Designing a minibinder against the sulfurtransferase GlpE

The target is the thiosulfate sulfurtransferase GlpE from Gammaproteobacteria: METFTEITPEQAFELVENEGGTLCDIRDARRYAYSHAQEAFHLTNESYGHLLDEVDYDEPLIIMCYHGVSSRNTAQFLVEQGFEQVYSVKGGFDGWVHAGLPIETAY

The starting design is a 94-residue minibinder: SEEAERFLQEVVRRIREAMEENGPNWEEAAQQVLQEVIRRIEEEMEEEEETEEERRRRRRLIIILQPTFKFLVFTKRQEEEEEEEEEEEEEEEQ

Co-folded model of the target and the binder:
Amino acid sequence: METFTEITPEQAFELVENEGGTLCDIRDARRYAYSHAQEAFHLTNESYGHLLDEVDYDEPLIIMCYHGVSSRNTAQFLVEQGFEQVYSVKGGFDGWVHAGLPIETAY
Amino acid sequence: SEEAERFLQEVVRRIREAMEENGPNWEEAAQQVLQEVIRRIEEEMEEEEETEEERRRRRRLIIILQPTFKFLVFTKRQEEEEEEEEEEEEEEEQ
């Protein structure tokens, strides 16, 4: 039975920096535009096709929401689509900021 | 290609509009839009003047539409679940 793995923000950062992982932010456009994790891909209905073109099924996908709850559902959906390494970030973007990891802002 | 991306964005927009306009019947309405788009693409593929390259391109559009539709349905249901979780104690009047 295949499922996603929950990881800390620090672990997500390492996957992105060292293992070719793609960090996906599923928060709404307003929240994403205001502030998001460095290099995070905004995953939306409109960008999902682009994600499928750019990420191979054996590459890590890391899913982040605001608090780490809804990202689990999206991570499970992606596992069901055939992605082999899917992760959900514990604490979401809130946890990312608390950990002091790099962000991008509109200001 | 830019043309394919614009086409996919337009299809997503049409499906989301069907979802919004049809209330409790949103999934059936969205499926009808998807099937109409696929049917139109298939008709264009059968036209005599199409090159093999054009036919292959249209086939790839159909291949991408299915997973895109699955994601749309998934996100719509996720939005409904989040609303239910946040409003369990509150009444929603339409």

The site is a mostly helical surface of GlpE. From binder helix 3, Phe71 lies against target Leu43, Asn45, Tyr48 and Phe77, while Phe74 covers target Asn73, Thr74 and Phe77. On the same helix, Pro67 meets target Leu52, and Leu72 and Thr75 rest on target Asn45, with Thr75 also hydrogen bonding to it. From binder helix 1, Val12 touches target Asn45 and Glu46, and Arg16 forms a salt bridge with that glutamate. Every structure here, and every gain, loss or lack of change, is computed rather than measured.

1. What happens with Phe74Thr, in binder helix 3? This candidate is predicted to bind far worse than the starting design. The phenylalanine ring spans target Asn73, Thr74 and Phe77, whereas with threonine the binder cannot be placed on the target with confidence. A small polar side chain probably cannot replace that broad surface, though there is no reliable structure to confirm it. The starting design remains the running best.

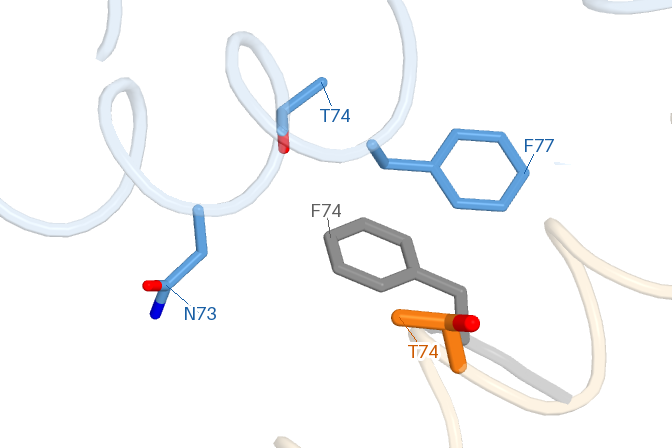
Binder mutation Phe74Thr, with the old side chain in gray, the new one in orange, and target Asn73, Thr74 and Phe77 in blue. Throughout, dashed lines are the polar contacts of just the one model drawn; a bond that most other predictions lack is treated as absent in the text.

2. How does Leu72Met, on the same helix, fare? It outperforms the starting design in silico and becomes the running best. Both side chains lie against target Asn45, but the binder shifts: its Ile64 gains contact with target Gly49, and its Thr75 loses its packing against Asn45. Unbranched, flexible methionine may let the helix settle more comfortably.

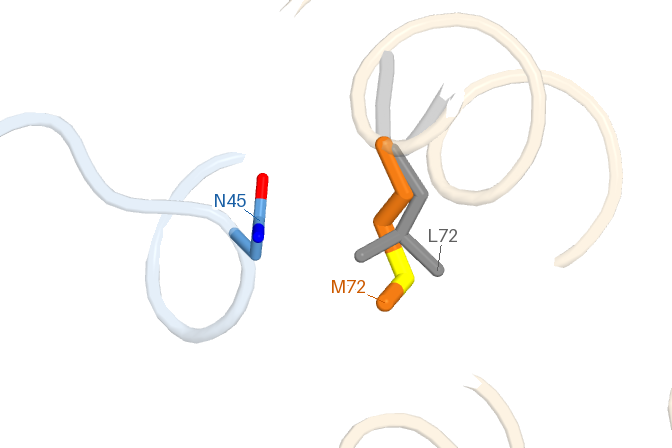
Binder mutation Leu72Met beside target Asn45.

3. With Met72 carried forward, does Gln94Ser at the binder's last residue make a difference? It is predicted to be neutral. Neither glutamine nor the smaller serine keeps a lasting contact with the target, so there seems to be little to gain or lose. Gln94 stays.

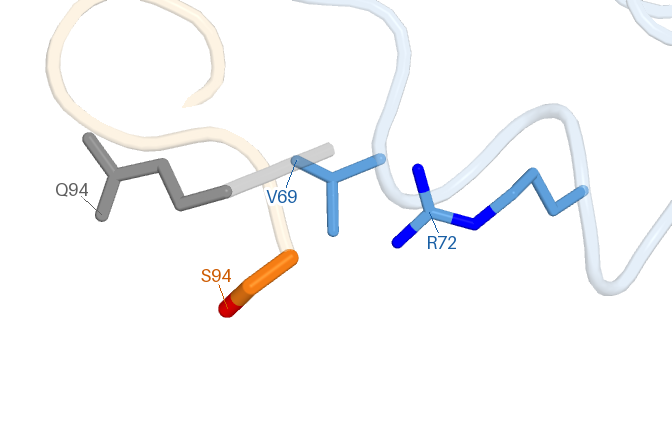
Binder mutation Gln94Ser with target Val69 and Arg72, the old binder overlaid on the new pose.

4. What about Glu93Phe, which puts an aromatic ring in the binder's tail? The modelled interaction is about as strong as before, and the mutation is dropped. Neither residue engages the target consistently. The binder does move, so that its Gln78 hydrogen bonds to target Asn73 and its Ile64 leaves target Leu52, but the exchange brings no net advantage.

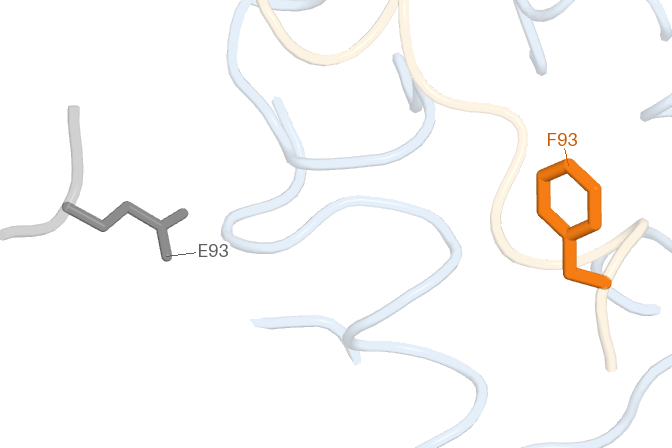
Binder mutation Glu93Phe, with the old binder overlaid on the new pose and no target residue near enough to draw.

5. Does Glu92Leu, one place earlier in the tail, change anything? Predicted binding is essentially unchanged, so Glu92 stays. The glutamate has no stable partner on the target, and leucine finds none either. A hydrophobic side chain generally needs a surface to bury itself against before it contributes.

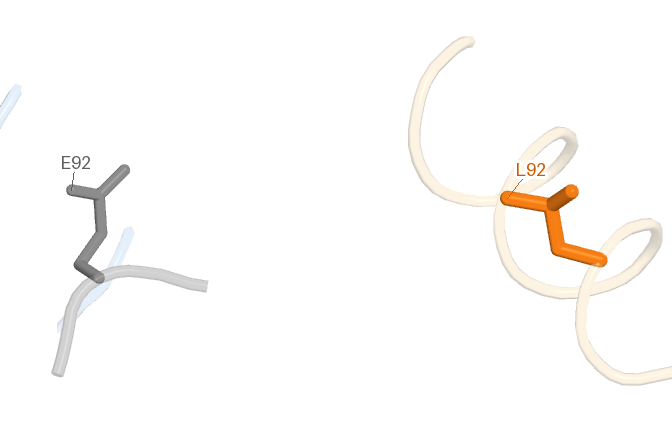
Binder mutation Glu92Leu, with the old binder superimposed on the new pose and no target residue within drawing range.

6. What does Met72Val do in helix 3? The modelled interaction gets weaker, and Met72 is retained. Valine still touches target Asn45, and the shifted binder even adds contacts: its Thr75 with target Asn45, its Gln78 with target Asn73, and its Glu91 with target Tyr66. These do not explain the loss. One possibility is that short, beta-branched valine suits this helical position less well than methionine does.

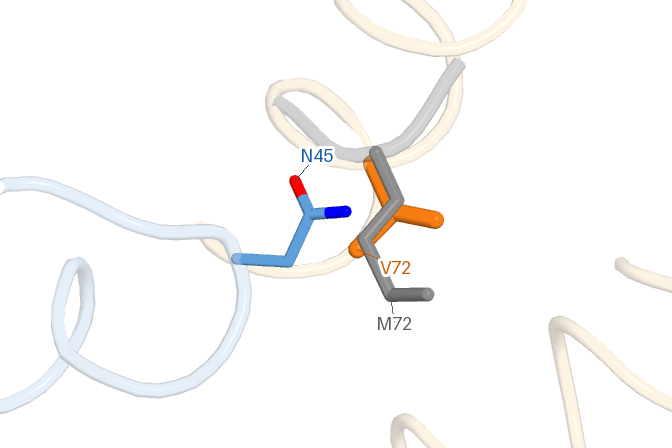
Binder mutation Met72Val next to target Asn45.

7. How does the design respond to Arg16Leu in helix 1? The candidate performs on a par with the running best in silico. Arginine's salt bridge with target Glu46 disappears, the pose changes, and leucine only grazes target Asn45 and Glu46. The bridge may be worth little overall, as is common where water competes for charged groups. Arg16 is kept.

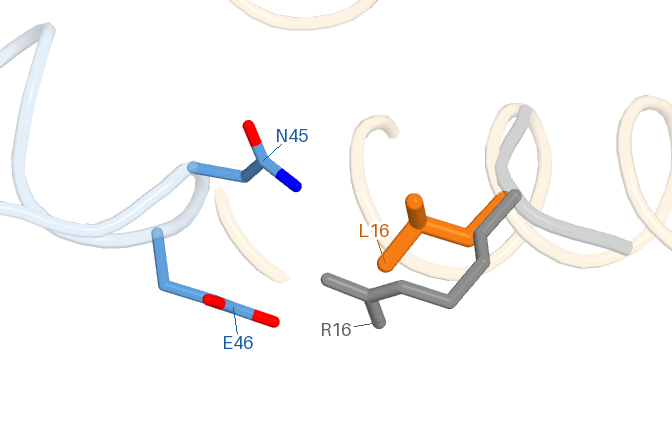
Binder mutation Arg16Leu with target Asn45 and Glu46.

8. Does removing a negative charge from the tail with Glu87Gln matter? The predicted effect is negligible, and the running best stands. Although the binder repositions, neither the acid nor its amide counterpart holds on to the target, which probably accounts for the indifference.

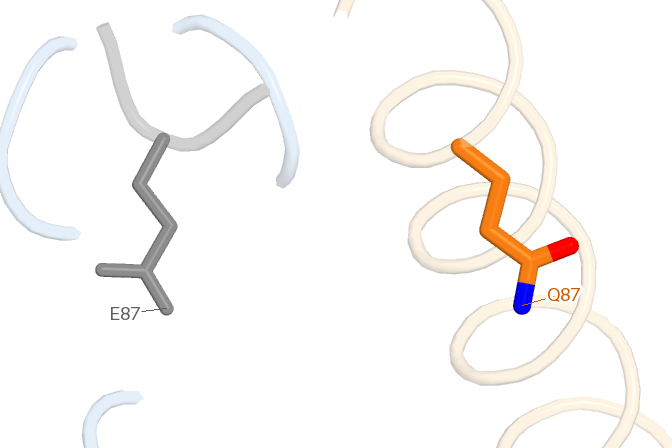
Binder mutation Glu87Gln, with the old binder laid over the new pose and no target residue close enough to show.

9. What follows from Ile64Arg, which brings a positive charge to helix 3? This candidate is predicted to bind about equally well and is not adopted. Arginine preserves isoleucine's contacts with target Gly49 and Leu52 and, in a shifted pose, adds a salt bridge to target Asp53. The cost of desolvating and ordering a long charged side chain may cancel the attraction.

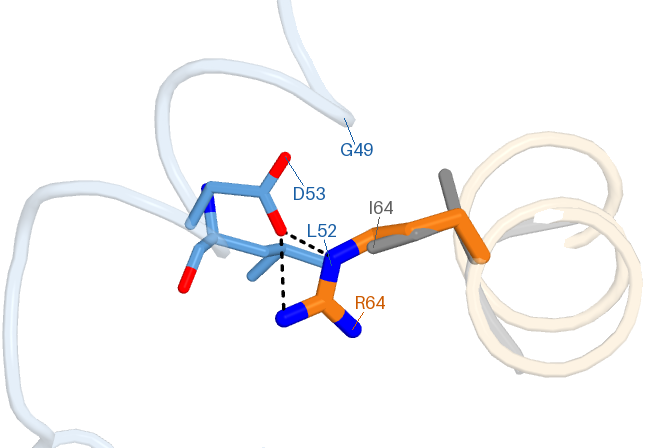
Binder mutation Ile64Arg with target Gly49, Leu52 and Asp53.

10. How does Pro67Gly, a turn further along helix 3, turn out? It is predicted to be beneficial and joins Met72 in the running best. Proline sits against target Leu52, while glycine only skims target Tyr48 and Leu52. Meanwhile binder Ile64 trades target Leu52 for Asp53, and binder Gln78 gains a hydrogen bond to target Asn73. Proline lacks the backbone NH that a helix uses for hydrogen bonding, so removing it may relieve strain, or the smaller residue may simply make room.

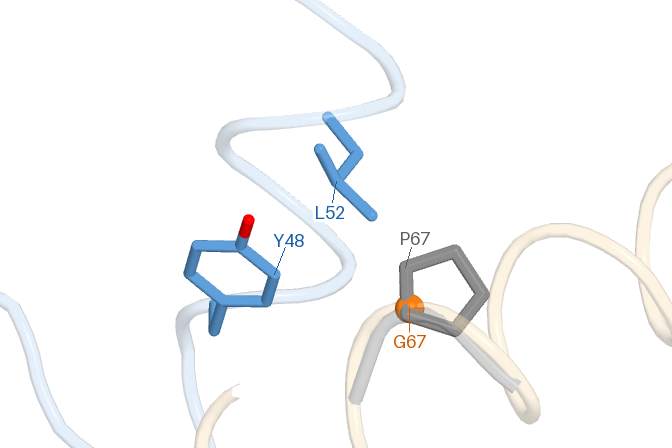
Binder mutation Pro67Gly near target Tyr48 and Leu52.

11. What does adding a hydroxyl through Phe74Tyr do? The modelled interaction holds roughly level, so Phe74 stays. Tyrosine covers target Asn73, Thr74 and Phe77 as phenylalanine does, and adds hydrogen bonds to the backbone and side chain of target Thr74, while binder Gln78 loses its packing against target Asn73. The shared ring seems to be what matters, and the new bonds may merely replace ones made with water.

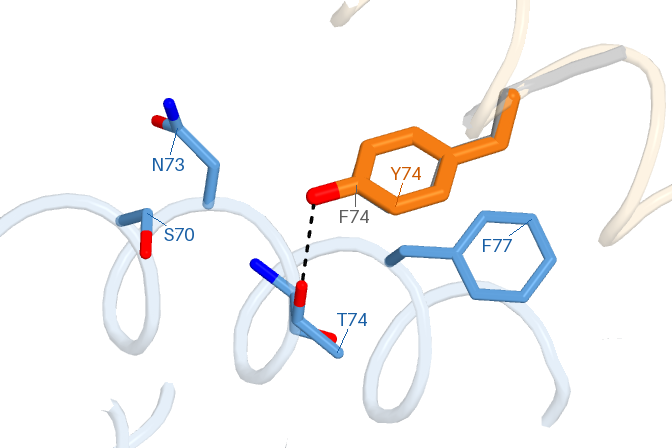
Binder mutation Phe74Tyr among target Ser70, Asn73, Thr74 and Phe77.

12. Is the design sensitive to Lys70Asp, a charge reversal in helix 3? The mutation is predicted to be neutral and is left behind. Lysine and aspartate both make only glancing contact with target Phe77 and Gln81, which suggests a tolerant position at the rim. Elsewhere, binder Arg60 gains a hydrogen bond to the backbone of target Leu52, and binder Gln78 loses its bond to target Asn73.

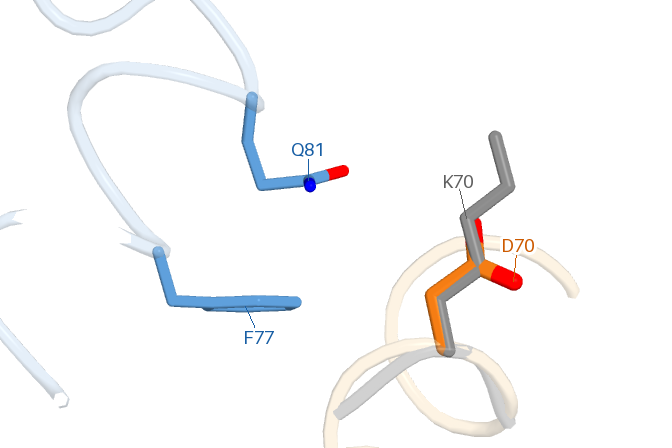
Binder mutation Lys70Asp beside target Phe77 and Gln81.

13. How does Phe74Lys, a swap of ring for charged chain, compare? It underperforms the running best in silico and is discarded. Lysine still reaches target Phe77 and hydrogen bonds to target Thr74, but lacks the ring's packing against target Asn73 and Thr74. The binder also shifts, losing the hydrogen bonds from its Thr75 to target Asn45 and its Gln78 to target Asn73. A flexible chain appears to seat the helix less well than a flat ring.

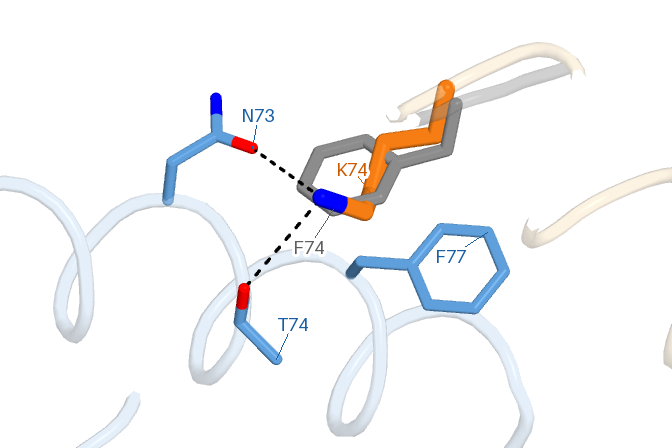
Binder mutation Phe74Lys with target Asn73, Thr74 and Phe77.

14. What comes of Glu90Leu, back in the tail? Predicted binding hardly moves, and Glu90 remains. Glutamate just brushes target Tyr66 and His67, and leucine makes no persistent contact. So faint a touch apparently contributes little.

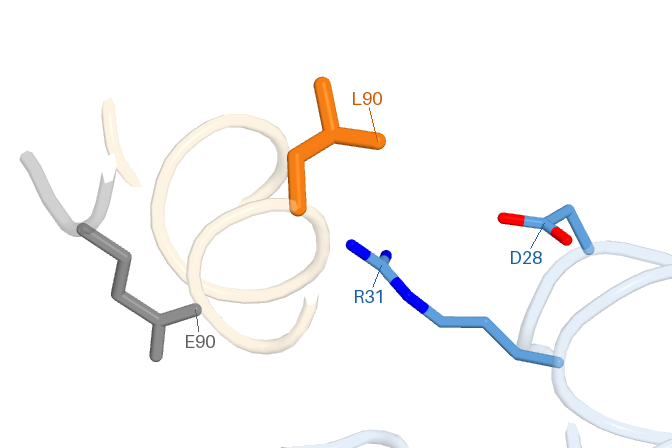
Binder mutation Glu90Leu with target Asp28 and Arg31, the old binder superimposed on the new pose.

15. What about Phe74Leu, which keeps this helix 3 position hydrophobic? The predicted effect is strongly negative, and Phe74 is retained. Leucine touches target Phe77 but no longer covers target Asn73 or Thr74. Binder Ile64 also loses contact with target Asp53, and binder Gln78 its hydrogen bond to target Asn73. Hydrophobicity alone seems insufficient: of the replacements tried here, only aromatic tyrosine keeps pace with phenylalanine.

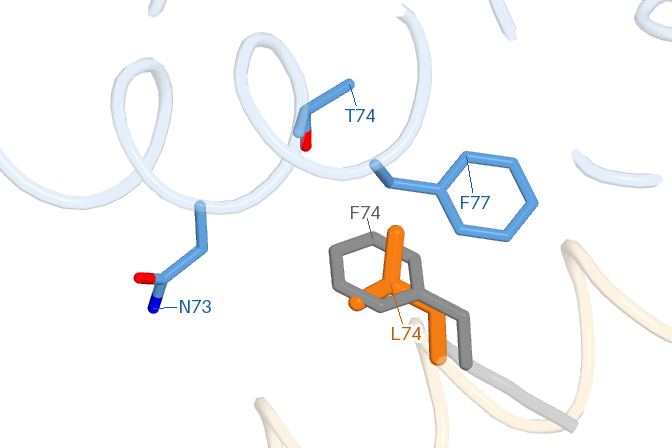
Binder mutation Phe74Leu alongside target Asn73, Thr74 and Phe77.

16. What is the effect of one extra carbon in helix 1, through Val12Ile? The candidate is predicted to bind better and becomes the running best. Valine touches target Asn45 and Glu46, whereas isoleucine rests on Glu46 alone, and binder Gln9 gains a hydrogen bond to that glutamate's backbone. The larger side chain may adjust how helix 1 meets the target, so the benefit could be partly indirect.

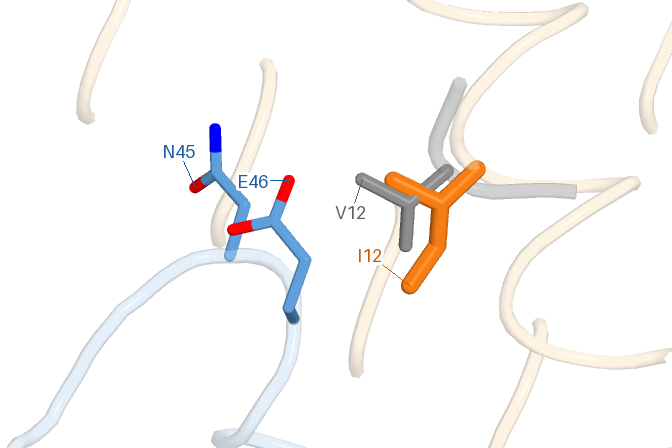
Binder mutation Val12Ile with target Asn45 and Glu46.

The best design overall combines Val12Ile, Pro67Gly and Leu72Met, and is predicted to bind far better than the start, with a confidently modelled interface: SEEAERFLQEVIRRIREAMEENGPNWEEAAQQVLQEVIRRIEEEMEEEEETEEERRRRRRLIIILQGTFKFMVFTKRQEEEEEEEEEEEEEEEQ

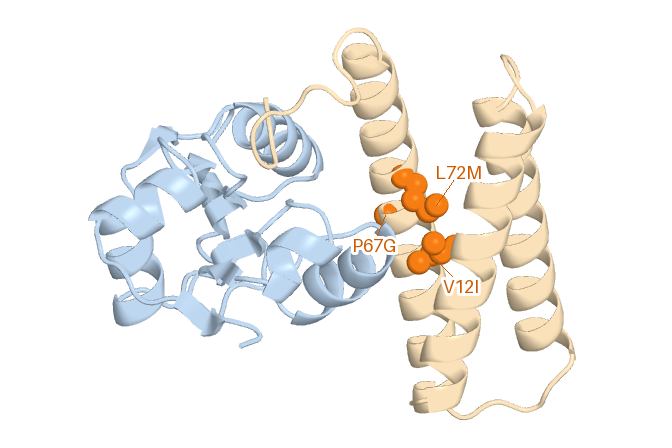
The final complex, with the target in pale blue, the binder in pale orange, and the side chains that differ from the start as orange spheres.

For this target, the predictions favor an interface carried by binder helix 3, with aromatic rings beside target Phe77. The clearest preference is at binder position 74, where phenylalanine or tyrosine covers target Asn73, Thr74 and Phe77. Binder Phe71 lies across target Leu43, Thr44, Asn45, Tyr48 and Phe77 and looks central, though no candidate tests it. At binder position 72, against target Asn45, methionine is favored over leucine or valine. Glycine is favored over proline at binder position 67, and isoleucine over valine at position 12, where helix 1 meets target Glu46.

Around this core, binder Glu5, Gln9 and Thr75 hydrogen bond to target His50, the Glu46 backbone and Asn45, respectively, and binder Arg16 and Arg60 pair with target Glu46 and Asp53. Binder Ile64, Lys70 and Gln78 add packing. Positions 16, 64 and 70 each tolerate the substitution tried, and an extra salt bridge or hydrogen bond does not by itself mean better predicted binding.

The predictions argue against replacing the ring at binder position 74 with lysine, and still more with leucine or threonine. They offer no reward for the mutations tried in the tail, from position 87 to 94. What they favor is keeping the aromatic contacts and refining side-chain shape on the helices that face GlpE.